A phenylalanine in a loop rich in glycine and aspartate is the most distinctive residue of this site on the target, a LuxR family transcriptional regulator.

Target sequence: MNSHLLFPQIGKVIASTGSRHFPRHLHDLIQTHLTIDATHIRQLRIDPACASQPDATLISETVFSAGDTGDGFDDPARLHLARRKDGFRYEITVLRADTRVGFSATDRSRLEDISPLLLPMLEKHINALQPAAPLPADPDSLEQRFLERLRQTGIRLSEREMQVCEGLLAGRTAPQQAEHLRLKVNTVESYLRRAAIKLGISGRHSLMRWMYAEI

The 66-residue starting minibinder: SRLESLIRWFASDGSDGDQILYLDTKKGEVVIERDPDDGRFYVYLNEEYVFENADVDEVIEFVEAL

Every structure here is computed, and the effect of each substitution is inferred from those predictions rather than measured. Each mutant is made from the best design so far, the template, and compared with it. The starting design cannot be placed reliably on the target, so its contacts are unknown.

Does changing leucine 21 to proline, in the binder's first strand, make it bind more tightly than the template?

Result: No, less tightly, by prediction. The placement stays uncertain, but proline lacks a backbone NH and may disrupt the strand.

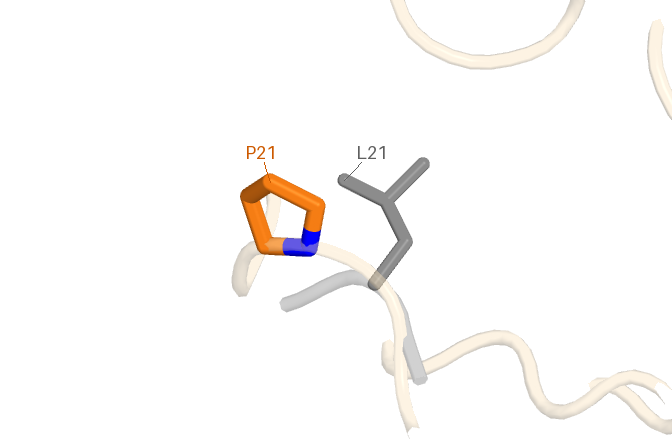
Leucine 21 (gray) to proline (orange), with the old binder laid onto the new pose and no target residue (blue elsewhere) near enough to draw. Here and below, any dashes link polar atoms that lie close in one sampled model; a bond that most other predictions lack is treated as absent in the text.

Tighter or looser binding after changing tyrosine 22 to valine, in the same strand?

Result: Looser, as modelled. Valine suits strands but gives up the aromatic ring, and no reliable pose shows whether that matters.

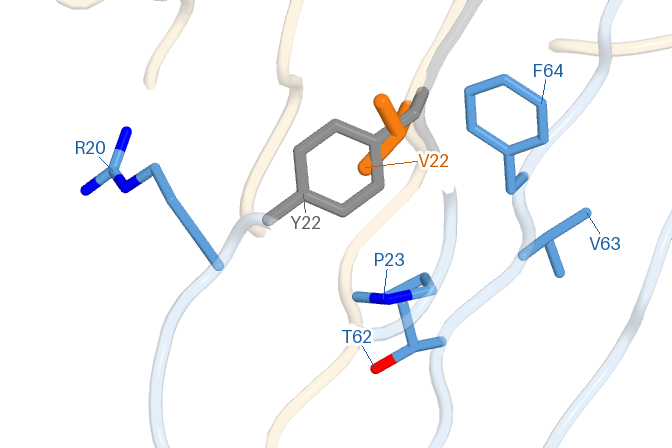
Tyrosine 22 to valine, with target Arg20, Thr62 and Phe64.

Does changing tyrosine 22 to phenylalanine, plus glutamate 47 to aspartate in a binder loop, improve complementarity?

Result: No, predicted binding worsens. The pose remains unresolved, and the lost hydroxyl cannot be judged apart from the shortened acid.

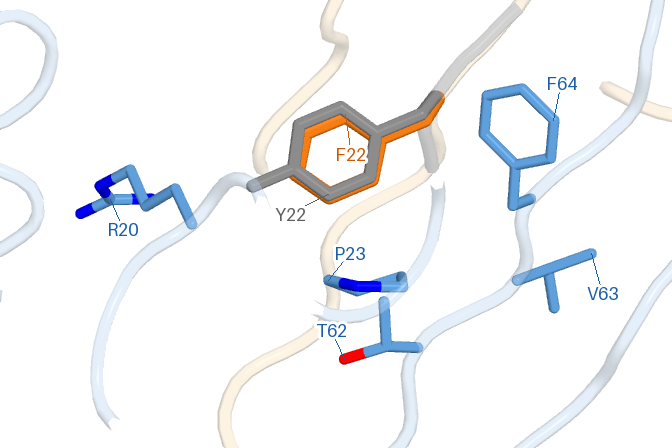
Tyrosine 22 to phenylalanine, with target Arg20, Thr62 and Phe64.

Aspartate 16 to glutamate in a binder loop, with aspartate 18 to tyrosine in the first strand: keep or toss?

Result: Toss; computed binding worsens, with no dependable contacts to explain why.

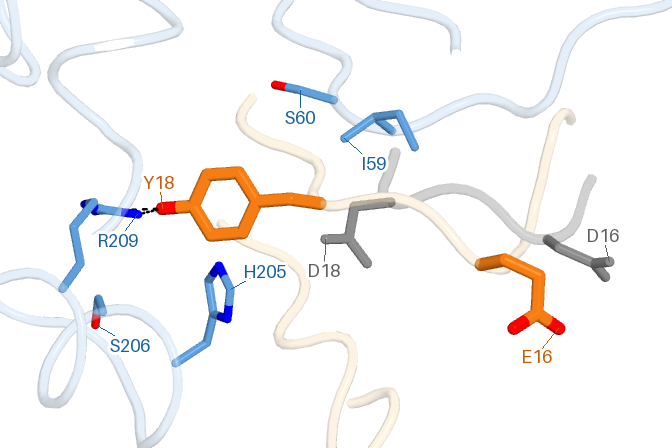
Aspartate 16 to glutamate and aspartate 18 to tyrosine, with target Ile59, Ser60 and Arg209.

Does the binder hold more tightly after changing glutamate 29 to isoleucine in its second strand and glutamate 48 to serine in its fourth?

Result: No, it is predicted to hold less tightly. Both substitutions remove negative charge, but without a trustworthy pose the cause stays open.

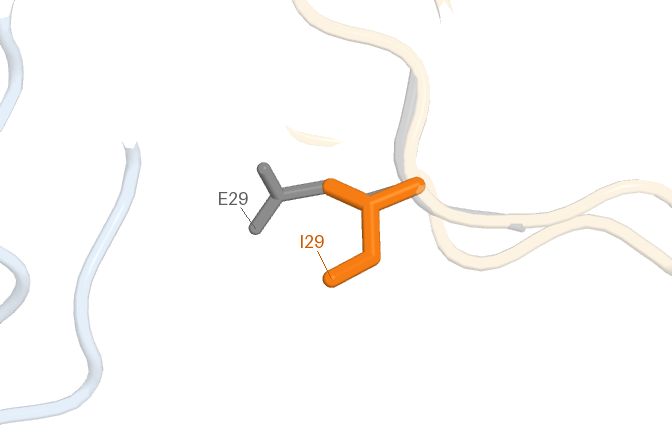
Glutamate 29 to isoleucine, with the old binder laid onto the new pose and no target residue in range.

Tighter or looser after changing arginine 2 to aspartate in the binder's opening loop and tyrosine 49 to glutamine in its fourth strand?

Result: Looser, by prediction. No clear pose emerges, and either the charge reversal or the lost ring could be responsible.

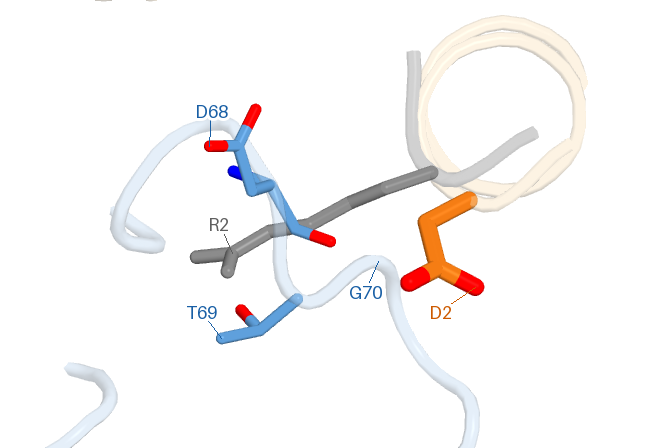
Arginine 2 to aspartate, with the old binder laid onto the new pose beside target Asp68, Thr69 and Gly70.

Does changing aspartate 13 to leucine, in the binder's first helix, improve the fit?

Result: Yes, predicted binding improves greatly, and this mutant becomes the template. The binder now takes a definite pose, with Leu13 against target His40 and Glu61. A nonpolar side chain probably covers these strand residues better, and an aspartate would face Glu61's like charge.

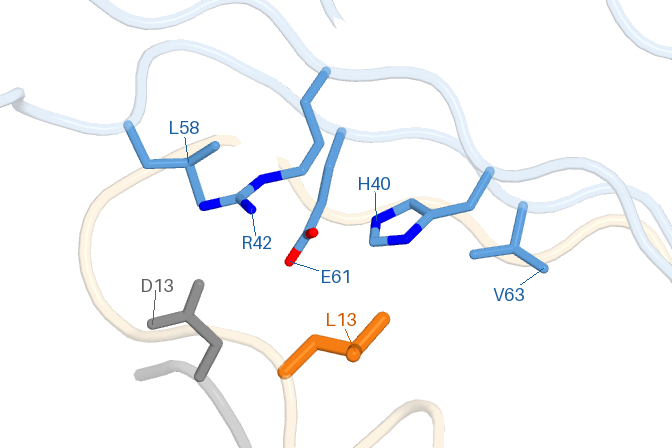
Aspartate 13 to leucine, with target His40, Glu61 and Val63.

Binder Ser5, in the first helix, hydrogen bonds to the backbone of target Gly72 and Phe73 and rests against Phe73. Binder Ile20, in the first strand, pairs backbones with target Glu61 and Val63. Serine 5 to glutamate with isoleucine 20 to histidine: keep or toss?

Result: Toss; modelled binding is far worse. Those hydrogen bonds persist and His20 gains contact with target Thr62, but Glu5 sits close to target Asp71 and Asp74. Repulsion is a plausible cause, though the histidine may share the blame.

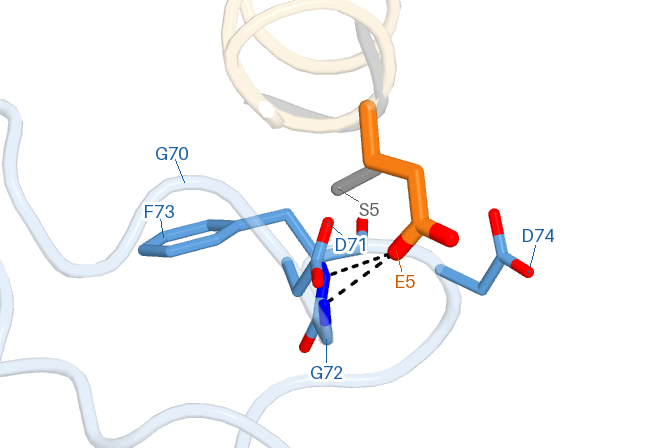
Serine 5 to glutamate, with target Asp71, Phe73 and Asp74.

At that same backbone-paired binder position, does isoleucine 20 to threonine give tighter binding than the template?

Result: Yes, tighter binding is predicted, and Thr20 joins the template. Its backbone bonds to target Glu61 and Val63 are unchanged, so the contacts do not explain the gain. Perhaps threonine helps by being smaller and more polar while keeping the branching that favors strands.

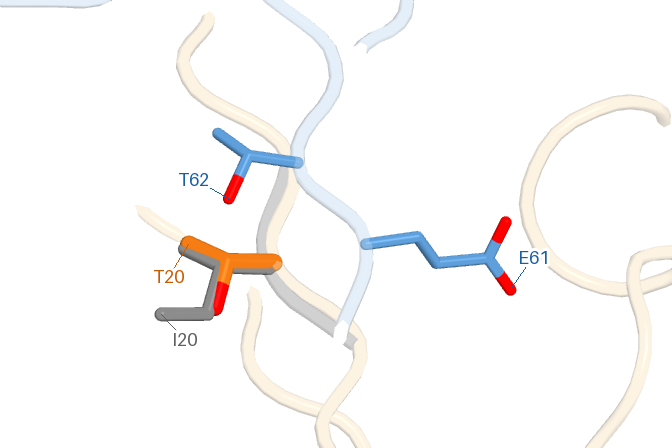
Isoleucine 20 to threonine, with target Glu61 and Thr62.

Binder Leu13 lies against target His40 and Glu61. Tighter or looser after leucine 13 to alanine?

Result: Far looser, as computed. Ala13 only grazes target Glu61, and binder Trp9 loses contact with target Phe73 and Pro76. Binder Arg2 gains a salt bridge to target Asp37, evidently not enough to compensate. Leucine's advantage over aspartate therefore seems to involve bulk, beyond any removal of charge.

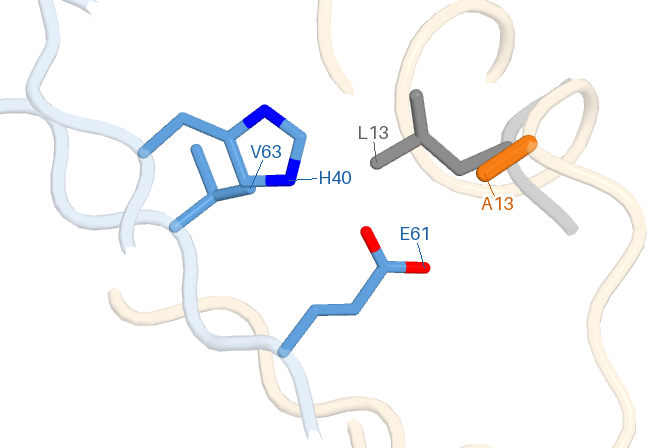
Leucine 13 to alanine, with target His40, Glu61 and Val63.

Binder Val31, in the second strand, just brushes target Arg20. Does valine 31 to glutamine improve complementarity?

Result: No, predicted binding is about the same, and the template stays. Gln31 scarcely reaches target Tyr191, suggesting that neither side chain contributes much.

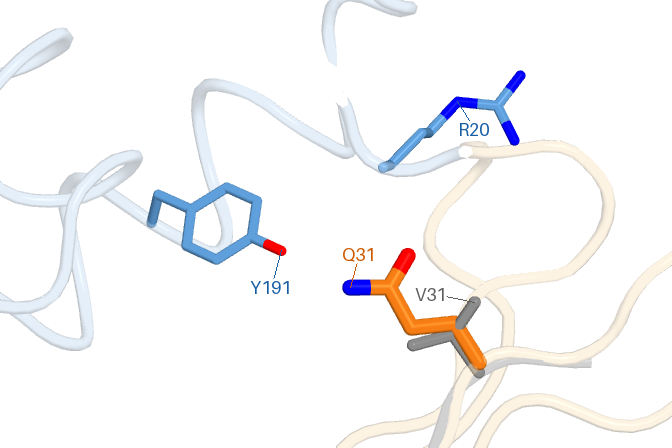
Valine 31 to glutamine, with target Arg20 and Tyr191.

Binder Leu23, in the first strand, meets target Ser65 as lightly as binder Val31 meets target Arg20. Leucine 23 to phenylalanine with valine 31 to glutamine: keep or toss?

Result: Either; modelled binding is essentially unaffected, and the template stands. Phe23 skims target Ser65 and Gly67, and Gln31 skims target Tyr191, so the larger side chains apparently find little to grip.

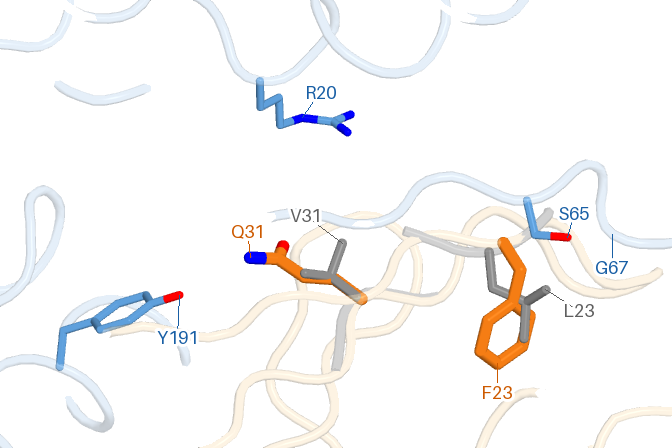
Leucine 23 to phenylalanine and valine 31 to glutamine, with target Arg20, Ser65, Gly67 and Tyr191.

Binder Tyr42, in the third strand, leans on target Arg194. Does the tyrosine 42 to tryptophan mutant bind more tightly?

Result: No, about as tightly by prediction, so tyrosine stays. Trp42 additionally reaches target Ser190, and binder Arg2 gains loop contacts. Losses elsewhere, including binder Asp35's salt bridge to target Arg194, may cancel these gains.

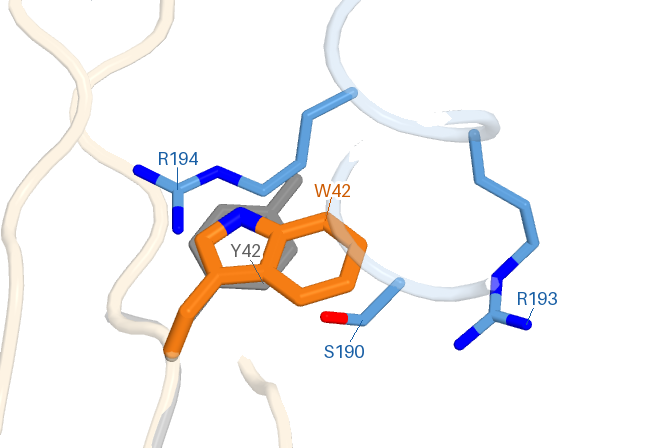
Tyrosine 42 to tryptophan, with target Ser190, Arg193 and Arg194.

Binder Glu33, in the second strand, forms salt bridges with target Arg20 and Arg194 and hydrogen bonds to target Tyr191. Tighter or looser after glutamate 33 to lysine?

Result: Looser, as modelled. Lys33 instead bonds to the backbone of target Gly200 and touches target Ser202, while binder Asp35 loses its bridges to target Arg194 and Lys198. This basic patch probably repels a positive side chain.

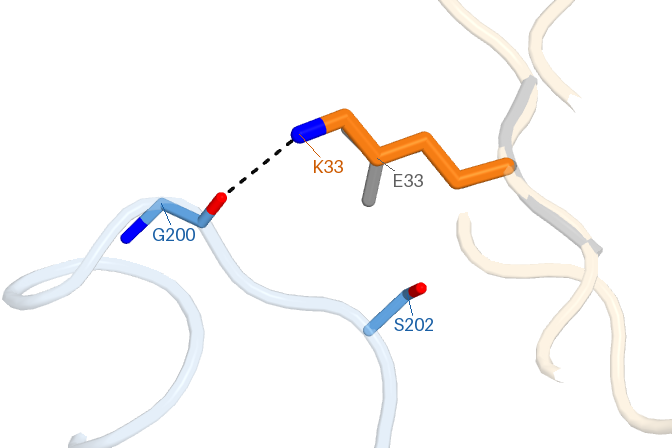
Glutamate 33 to lysine, with the old binder laid onto the new pose beside target Gly200 and Ser202.

Binder Leu3, in the opening loop, makes only glancing contact with target Gly67 and Gly70, as binder Val31 does with target Arg20. Does leucine 3 to tyrosine, with valine 31 to glutamine, improve complementarity?

Result: Yes, predicted binding improves, and both substitutions enter the template. Tyr3 settles against target Gly67 and Asp68, binder Arg2 gains a backbone hydrogen bond with target Thr69, and Gln31 remains peripheral. Since the glutamine alone made little difference, tyrosine probably earns the credit, its flat ring suiting the exposed backbone at a glycine.

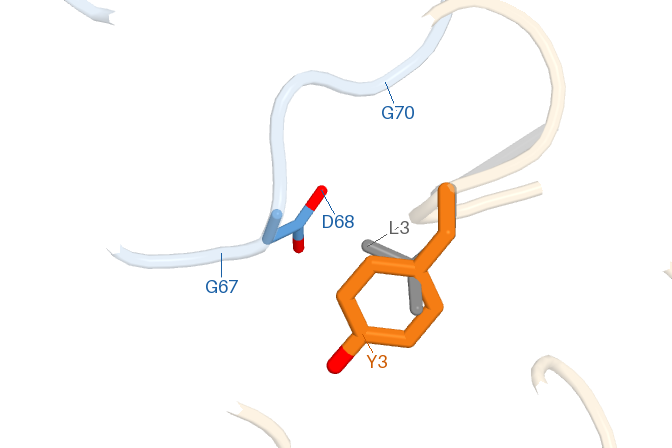
Leucine 3 to tyrosine, with target Gly67, Asp68 and Gly70.

Binder Leu6, in the first helix, presses against target Phe73. Leucine 6 to tyrosine: keep or toss?

Result: Toss; computed binding worsens greatly, and the binder can no longer be placed reliably. There are no contacts to interpret, but the larger, hydroxyl-bearing ring may not fit where leucine did.

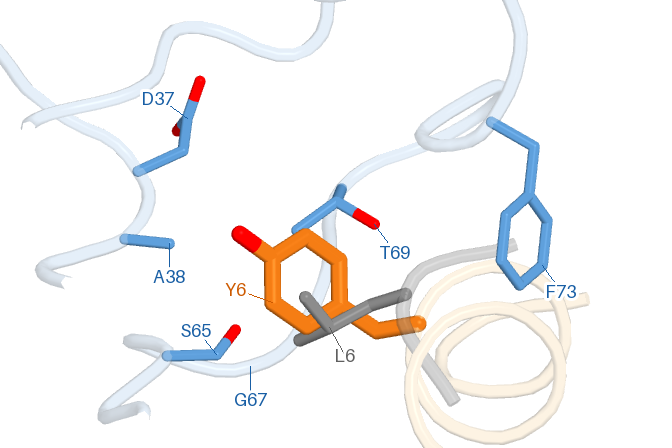
Leucine 6 to tyrosine, with target Asp37, Ser65 and Phe73.

The best design overall carries leucine 3 to tyrosine, aspartate 13 to leucine, isoleucine 20 to threonine and valine 31 to glutamine, and is predicted to bind far better than the start.

Its sequence: SRYESLIRWFASLGSDGDQTLYLDTKKGEVQIERDPDDGRFYVYLNEEYVFENADVDEVIEFVEAL

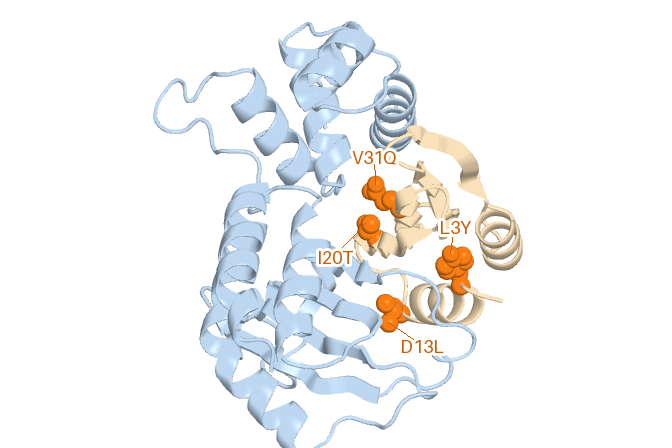
The final complex, with the target pale blue, the binder pale orange and side chains that differ from the start as orange spheres.

Against this target, the predictions favor a binder helix with a nonpolar face: Leu13 on target His40 and Glu61, Leu6 on target Phe73, and Trp9 among target His40, Val63, Phe73, Pro76 and Leu95. Along the target's acidic loop, they favor an aromatic ring at binder position 3 and retain a small, neutral hydrogen bonder at 5.

The binder's first strand, through positions 18, 20, 22 and 24, pairs with the target backbone from Ile59 to Ser65, with threonine preferred at 20 and tyrosine at 22. Acidic side chains answer the basic patches: binder Asp24, Glu29 and Glu47 meet target Arg20 or Arg24, and binder Glu33, Asp35 and Asp37 meet target Arg194 or Lys198. Binder Tyr42, Tyr44 and Tyr49 line the target helix from Asn186 to Arg194.

Binder positions 23, 31 and 42 tolerate the substitutions tried. The predictions disfavor aspartate or alanine at 13, tyrosine at 6, proline at 21, lysine at 33 and, less certainly, an acid at 5 facing the target's aspartates.